# Substitutions in a minibinder against a DUF7668 domain

The target chain ends in a leucine, an oily side chain beside a strand surface rich in acidic residues and tyrosines. This target is a DUF7668 domain-containing protein from Cytophagales, possibly just one domain of it, and the binder has 93 residues. Every structure and effect here is computed, with no experimental confirmation.

Target: MHLFDSSKIKHQILLFIREWIALLFEEKFAEACNRIDGSIHPENSVAWTPELLNEVLMDYAWHERMPVVTNPAKMDLTDEQVYFYKYDSPAQHGYAVEYDIPLDGEWSDLTAQFSFVENSNNLYTITLEGIHVL

Starting binder: GDDDVDPDGGRRIDLPPTGLVAIAPQPRDVISAAVEAPPDVDAPPMQALLSARLKEALERLLDRPVEVTPRPPVKAAKTGGLRFRFIAVILPR

The predicted pose of the binder on its target:
Amino acid sequence: MHLFDSSKIKHQILLFIREWIALLFEEKFAEACNRIDGSIHPENSVAWTPELLNEVLMDYAWHERMPVVTNPAKMDLTDEQVYFYKYDSPAQHGYAVEYDIPLDGEWSDLTAQFSFVENSNNLYTITLEGIHVL
Amino acid sequence: GDDDVDPDGGRRIDLPPTGLVAIAPQPRDVISAAVEAPPDVDAPPMQALLSARLKEALERLLDRPVEVTPRPPVKAAKTGGLRFRFIAVILPR
């Protein structure tokens, strides 16, 4: 559960995701997994582990060479690499966010997909729904 | 059809005229989609066509109304192709 300031919600989401990617850059995969709340969907109950994150990266590289995650603070972010969708349904309020993972000094098409589900008291549950080539 | 869902994988859907589209579900009524086209295609009419085809395909697959929002297209760094991305939202009944 994460407390976000509603007046700066997109900025705080971006900071969270960039810090998460910085943990991947630092190869602190266990810490990156610990920043993510558990699945809120029964059909998506697979827990993220350091082993799964490594396998996703190796699969992207076709098991040739482990790509090196780039610290996003060293890259200029534009609207081409991040997308916010605000949803407002009877079941939940929140944001679906796509963020392209920078690899080997460049923005890539390997995209992290997050959901930020709002609770009634400005607390958010953060789920990493997947990492896909988009 | 192909309906496997896992945290690392996506679904695939055929999207004429360009062929196979990678789709990646997000929670509750949001679907991400992407397709790469040759670098010389005329982007605005191709984007409009792909949006309409994606909407039609998803509505048929899901039997629910769907709204498709295009993202700005980007140039794929490795191939030079033009990458079209979309957010598809499954609408309430």
């Amino acid at each position: 559960m994460h407390l976000f300031d509603s007046s700066k919600i997109k900025h705080q989401i971006l900071l969270f995701i960039r810090e998460w990617i910085a943990l991947l850059f630092e190869e602190k995969f266990a810490e990156a997994c610990n920043r993510i709340d558990g699945s809120i969907h029964p059909e998506n109950s697979v827990a993220w582990t350091p082993e799964l994150l490594n396998e996703v990266l190796m699969d992207y590289a076709w098991h040739e060479r482990m790509p090196v995650v780039t610290n996003p603070a060293k890259m200029d972010l534009t609207d081409e690499q991040v997308y916010f969708y605000k949803y407002d349904s009877p079941a939940q309020h929140g944001y679906a966010v796509e963020y392209d993972i920078p690899l080997d000094g460049e923005w890539s098409d390997l995209t992290a997909q997050f959901s930020f589900v709002e609770n009634s008291n400005n607390l958010y549950t953060i789920t990493l729904e997947g990492i896909h080539v988009l | 059809g192909d309906d496997d869902v896992d945290p690392d994988g996506g679904r695939r859907i055929d999207l004429p005229p360009t062929g196979l589209v990678a789709i990646a579900p997000q929670p509750r009524d949001v679907i991400s989609a992407a397709v790469e086209a040759p670098p010389d295609v005329d982007a605005p009419p191709m984007q409009a066509l792909l949006s309409a085809r994606l909407k039609e395909a998803l509505e048929r697959l899901l039997d629910r109304p769907v709204e498709v929002t295009p993202r700005p297209p980007v140039k794929a760094a490795k191939t030079g192709g033009l990458r079209f991305r979309f957010i598809a939202v499954i609408l309430p009944r």

Initially, binder S32 hydrogen-bonds to target E98 and Q113, while binder R71, R83 and R85 form salt bridges with target E98 or D100. All substitutions are in the binder, and each mutant is compared with the working design, the best so far.

## R28N + A77P + L91P

Modelled with the target, this mutant seems a stronger binder. Loop residue R28 only rests against target Q92, whereas asparagine hydrogen-bonds to target Q92 and Y87. A77 grazes target E106, while proline packs against target S108 and D109. Position 91 has no steady contact either way. Either improved loop contact could explain the gain, and all three substitutions are kept.

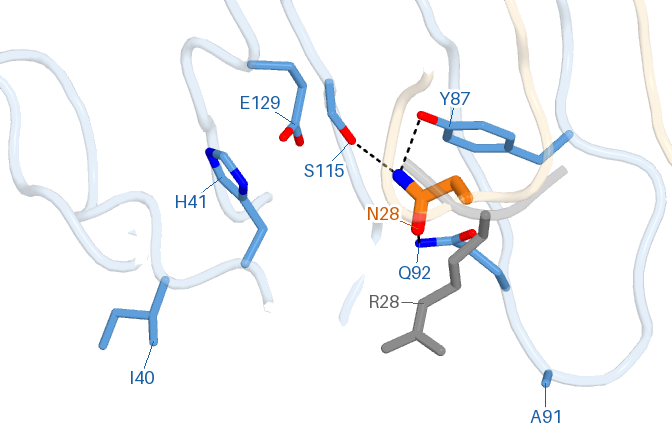
R28N near target H41, Y87 and Q92, with the old side chain gray, the new one orange and target residues blue. Throughout, dashed lines are the polar contacts of just the one model drawn; the text follows the consensus of the predictions, so the two can differ.

## P25Y + P27T

These substitutions are predicted to enhance affinity. P25 has no lasting contact, but tyrosine lies against target H132 and L134, plausibly covering them with its ring. Threonine at 27 keeps target E129 and gives up H41. The binder also shifts, with R83 gaining a salt bridge to target D109, so the credit is hard to assign. Both carry forward.

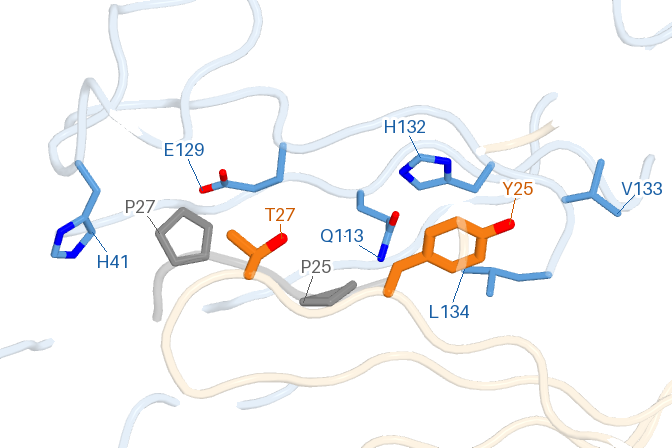
P25Y and P27T near target H41, E129, H132 and L134.

## Y25H + S32W + V89I

Against the working design, the computed outcome is strongly negative for binding. Histidine at 25 reaches target H132 but loses L134. Tryptophan at 32 spreads over target A96, V97, E98 and Q113, without serine's hydrogen bonds. Isoleucine at 89 meets target Y85 as valine does. Extra bulk apparently cannot make up for what is lost.

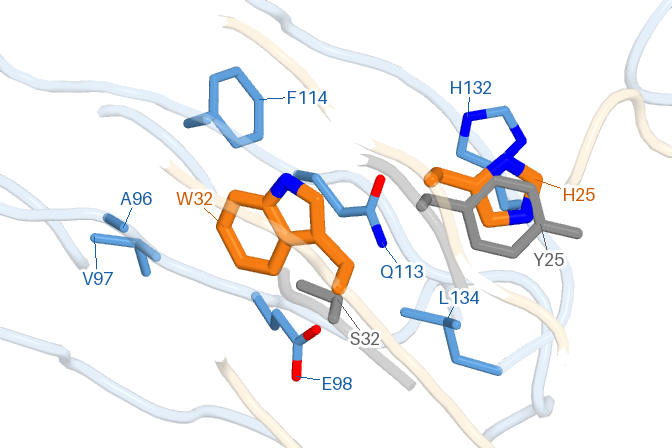
S32W and Y25H near target A96, E98, Q113, H132 and L134.

## D14R + P44A + P92Y

In the model, this mutant appears to bind more tightly. Strand position 14 and helix position 44 make no steady target contact before or after. Loop residue P92 only brushes target D88, while tyrosine packs against target P90. Aromatic rings pair well with proline, which may explain the gain, though the other substitutions could act indirectly. All three join the working design.

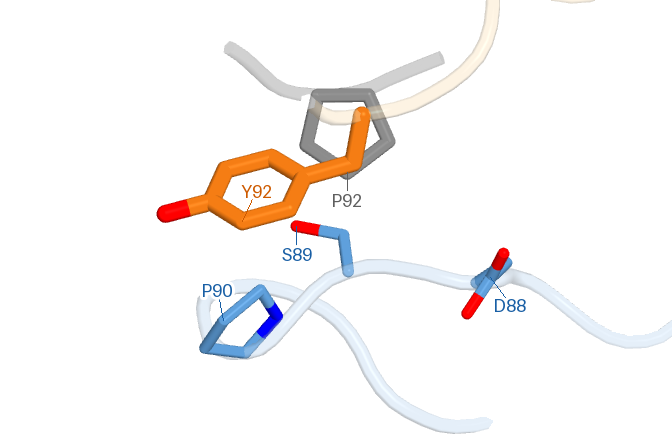
P92Y beside target D88, S89 and P90.

## Y25F + R71L + R83M

These substitutions sharply reduce predicted affinity, and the binder cannot be placed reliably. In the working design, R71 pairs with target E98 and hydrogen-bonds to the backbone of target E80, while R83 pairs with target D109. Leucine and methionine can do neither job. That seems a likelier cause than losing the hydroxyl of Y25, but nothing separates them.

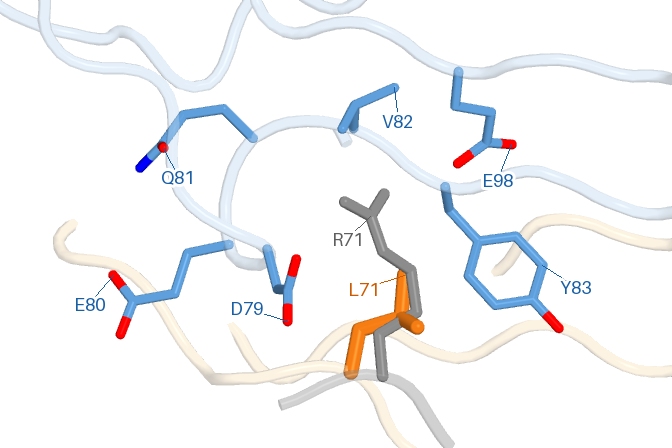
R71L near target E80, Y83 and E98.

## D8S + K78R + R85W

Computed binding falls far below the working design's, with no dependable bound arrangement. Beforehand, D8 touches target H132 and K78 hydrogen-bonds to the backbone of target Y60. R85 links target D100, L134 and the E80 backbone. Tryptophan cannot form its salt bridge, making R85W the main suspect.

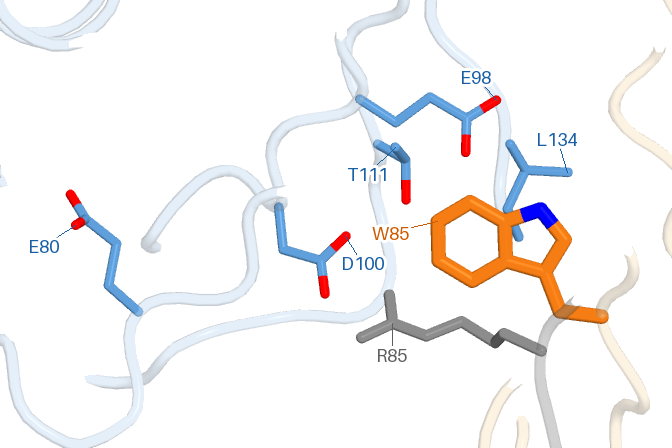
R85W near target E80, D100 and L134.

## N28Q + R71Y + R85L

This mutant looks a much weaker binder, and the model settles on no convincing complex. By now N28 only skims target H41, so it has little to lose. The other substitutions remove both arginines that hydrogen-bond to the backbone of target E80, probably leaving target E98 and D100 short of positive partners too.

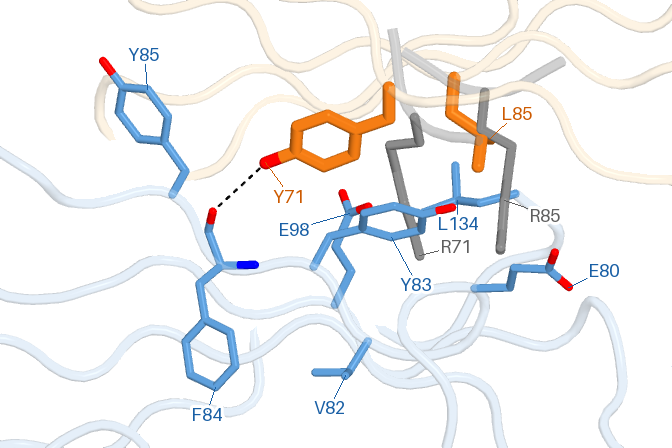
R71Y and R85L near target E80, Y83, E98 and L134.

## Y25N + A34V

This pair is expected to cut affinity greatly. Asparagine at 25 keeps target H132 but, like histidine, misses L134. Valine at 34 touches target L134 as alanine does, and binder P77 leaves target S108. Losing the ring may matter, or valine may crowd the strand. The contact changes are modest for so large a drop.

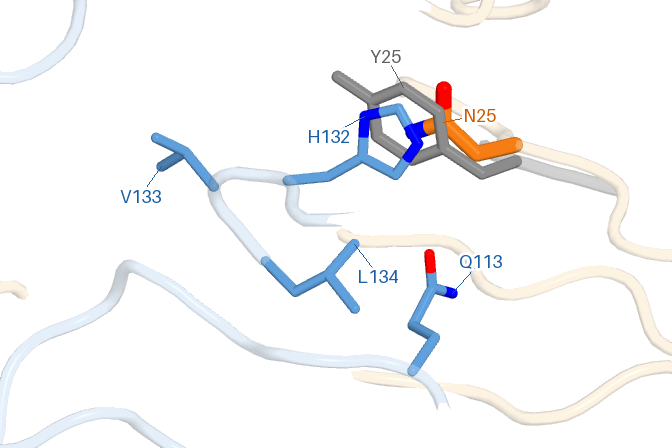
Y25N near target H132 and L134.

## S32R + K78F + R83F

The computed result is heavily negative for binding, with no trustworthy placement. Arginine at 32 might seem to suit target E98, but it is far longer than the serine bonded there. The phenylalanines, meanwhile, remove the groups that bond to the target Y60 backbone and D109. Any of these could contribute.

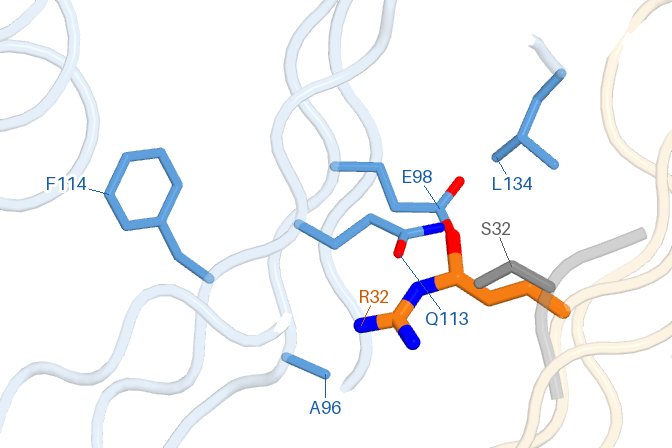
S32R near target E98, Q113 and L134.

## S32D + R71K + K78Q

Modelled in complex, this mutant seems far weaker. Aspartate at 32 still hydrogen-bonds to target Q113 but brings a negative charge close to target E98, which likely repels it. Lysine at 71 preserves the salt bridge to target E98 without the E80 backbone bond. Glutamine at 78 lets go of target Y60.

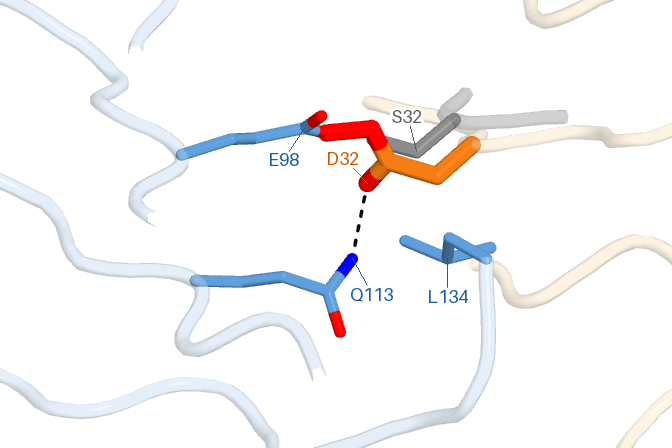
S32D beside target E98, Q113 and L134.

## S32L + P72M + V89I

These substitutions markedly reduce predicted affinity. Leucine at 32 touches the same target residues as serine, E98, Q113 and L134, but its side chain cannot hydrogen-bond. Methionine at 72 trades proline's faint contact with target D79 for packing against E80, and position 89 stays on target Y85. Covering polar groups without bonding to them is the likeliest cost.

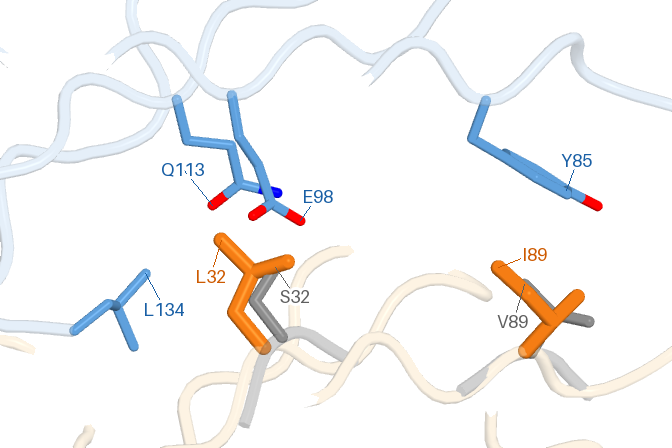
S32L and V89I near target Y85, E98, Q113 and L134.

## T69N + R71K + I87V

Relative to the working design, the computed outcome is negative for binding. Lysine at 71 again keeps its salt bridge but loses the target E80 backbone. I87 spans target Y83, Y85 and E98, whereas the shorter valine reaches only Y83. Position 69 stays marginal. Elsewhere, binder Y25 leaves target L134 and binder D8 approaches the like charge of target D59. Even conservative swaps seem to loosen the fit.

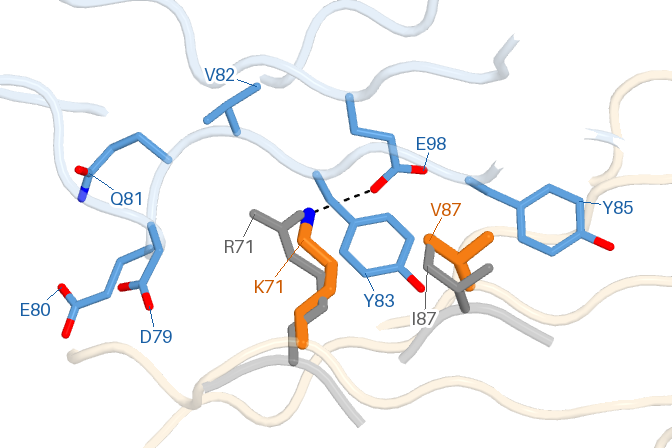
R71K and I87V near target E80, Y83, Y85 and E98.

## I23V + K78R + R85N

The model suggests a far weaker binder. Arginine at 78 retains the target Y60 contacts and adds W62, while valine at 23 loses only a faint touch on target V133. Asparagine at 85, short and neutral, drops the bonds to target D100 and E80. The binder shifts and R71 also releases that E80 backbone, suggesting the arginines support each other.

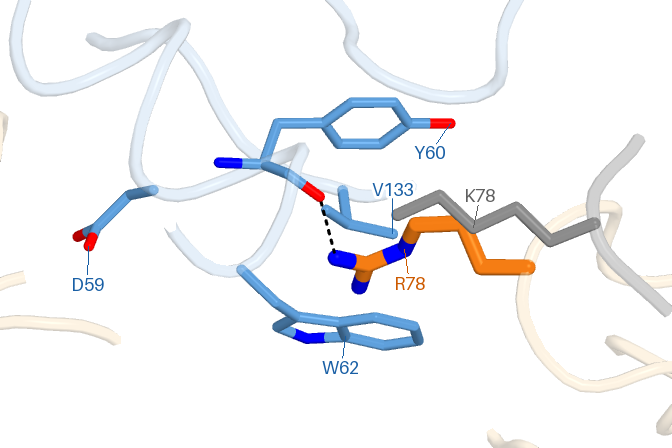
K78R beside target Y60 and W62.

## A33Y + A34Y + K78V

These substitutions are predicted to lower affinity steeply, leaving the bound position uncertain. A33 sits at the fringe of target L134 and A34 lies against it, so tyrosines may not fit. Valine also lacks the amine with which K78 can reach the target Y60 backbone.

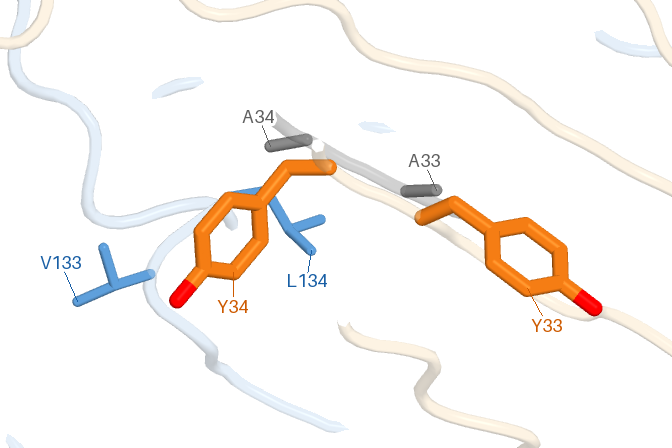
A33Y and A34Y near target V133 and L134.

## Y25Q + S32P + R83L

Computed binding is again far poorer than the working design's, and the binder moves. Glutamine at 25 holds neither target H132 nor L134. Proline at 32, an awkward residue within a strand, only grazes serine's partners. Leucine at 83 still touches target D109 and L134 but has no charge for the salt bridge.

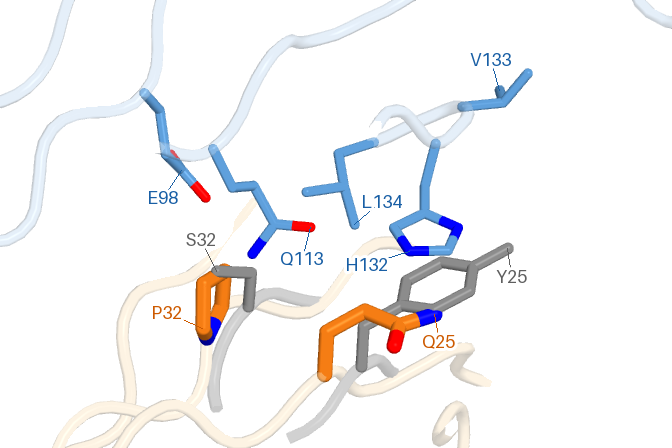
Y25Q and S32P near target E98, Q113, H132 and L134.

## I23V + R85F + I87V

This mutant appears much weaker in modelling, with no credible docked structure. I23 has little contact to lose, but shortening I87 probably thins the packing on target Y83 and Y85. Phenylalanine at 85 cannot pair with target D100, a shortcoming shared by every replacement tried there.

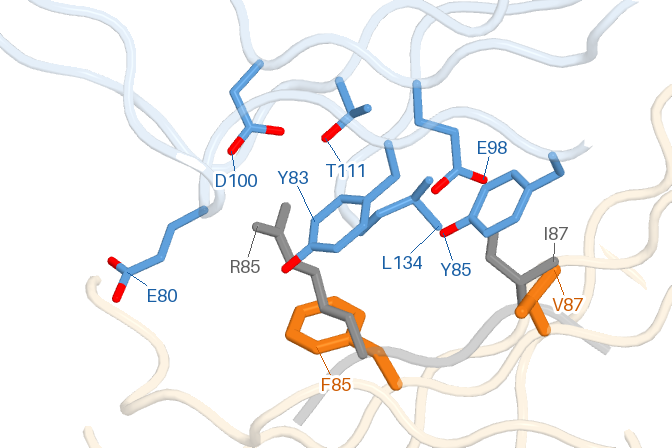
R85F and I87V near target E80, Y83, Y85, D100 and L134.

## What the predictions favor

The best design combines R28N + A77P + L91P, P25Y + P27T and D14R + P44A + P92Y. Its interface is modelled confidently, and its predicted binding is far better than the starting binder's.

Final binder: GDDDVDPDGGRRIRLPPTGLVAIAYQTNDVISAAVEAPPDVDAAPMQALLSARLKEALERLLDRPVEVTPRPPVKAPKTGGLRFRFIAVIPYR

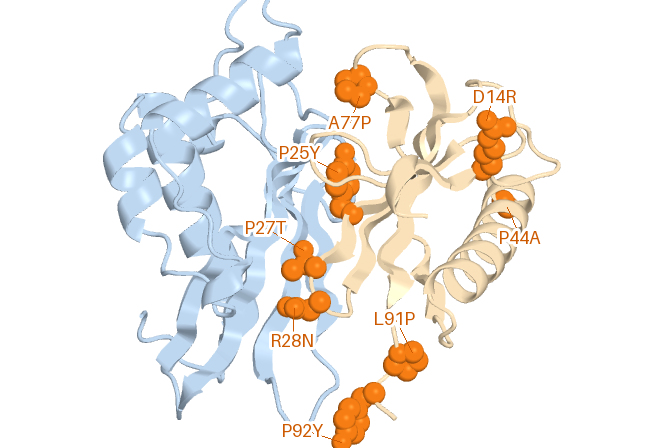
The final complex, with the target pale blue, the binder pale orange and side chains that differ from the start as orange spheres.

Substitutions always come in groups here, so individual preferences are inferences. The predictions favor arginine at binder positions 71, 83 and 85, facing target E98, D109 and D100, with 71 and 85 also bonding to the target E80 backbone. They favor a small, neutral hydrogen-bonding residue at 32, serine, for target E98 and Q113. Lysine at 78 serves the target Y60 backbone, though arginine reaches it too.

Around this polar center, the preferred packing comes from binder Y25 on target H132 and L134, a small A34 beside target L134, and binder V30, I87 and V89 on target Y85. Binder P77 against target S108 and D109, and binder Y92 against target P90, extend the edges. The models argue against neutralizing the arginines, putting bulk, charge or proline at 32, enlarging the alanines at 33 and 34, or shrinking the side chains at 25 and 87.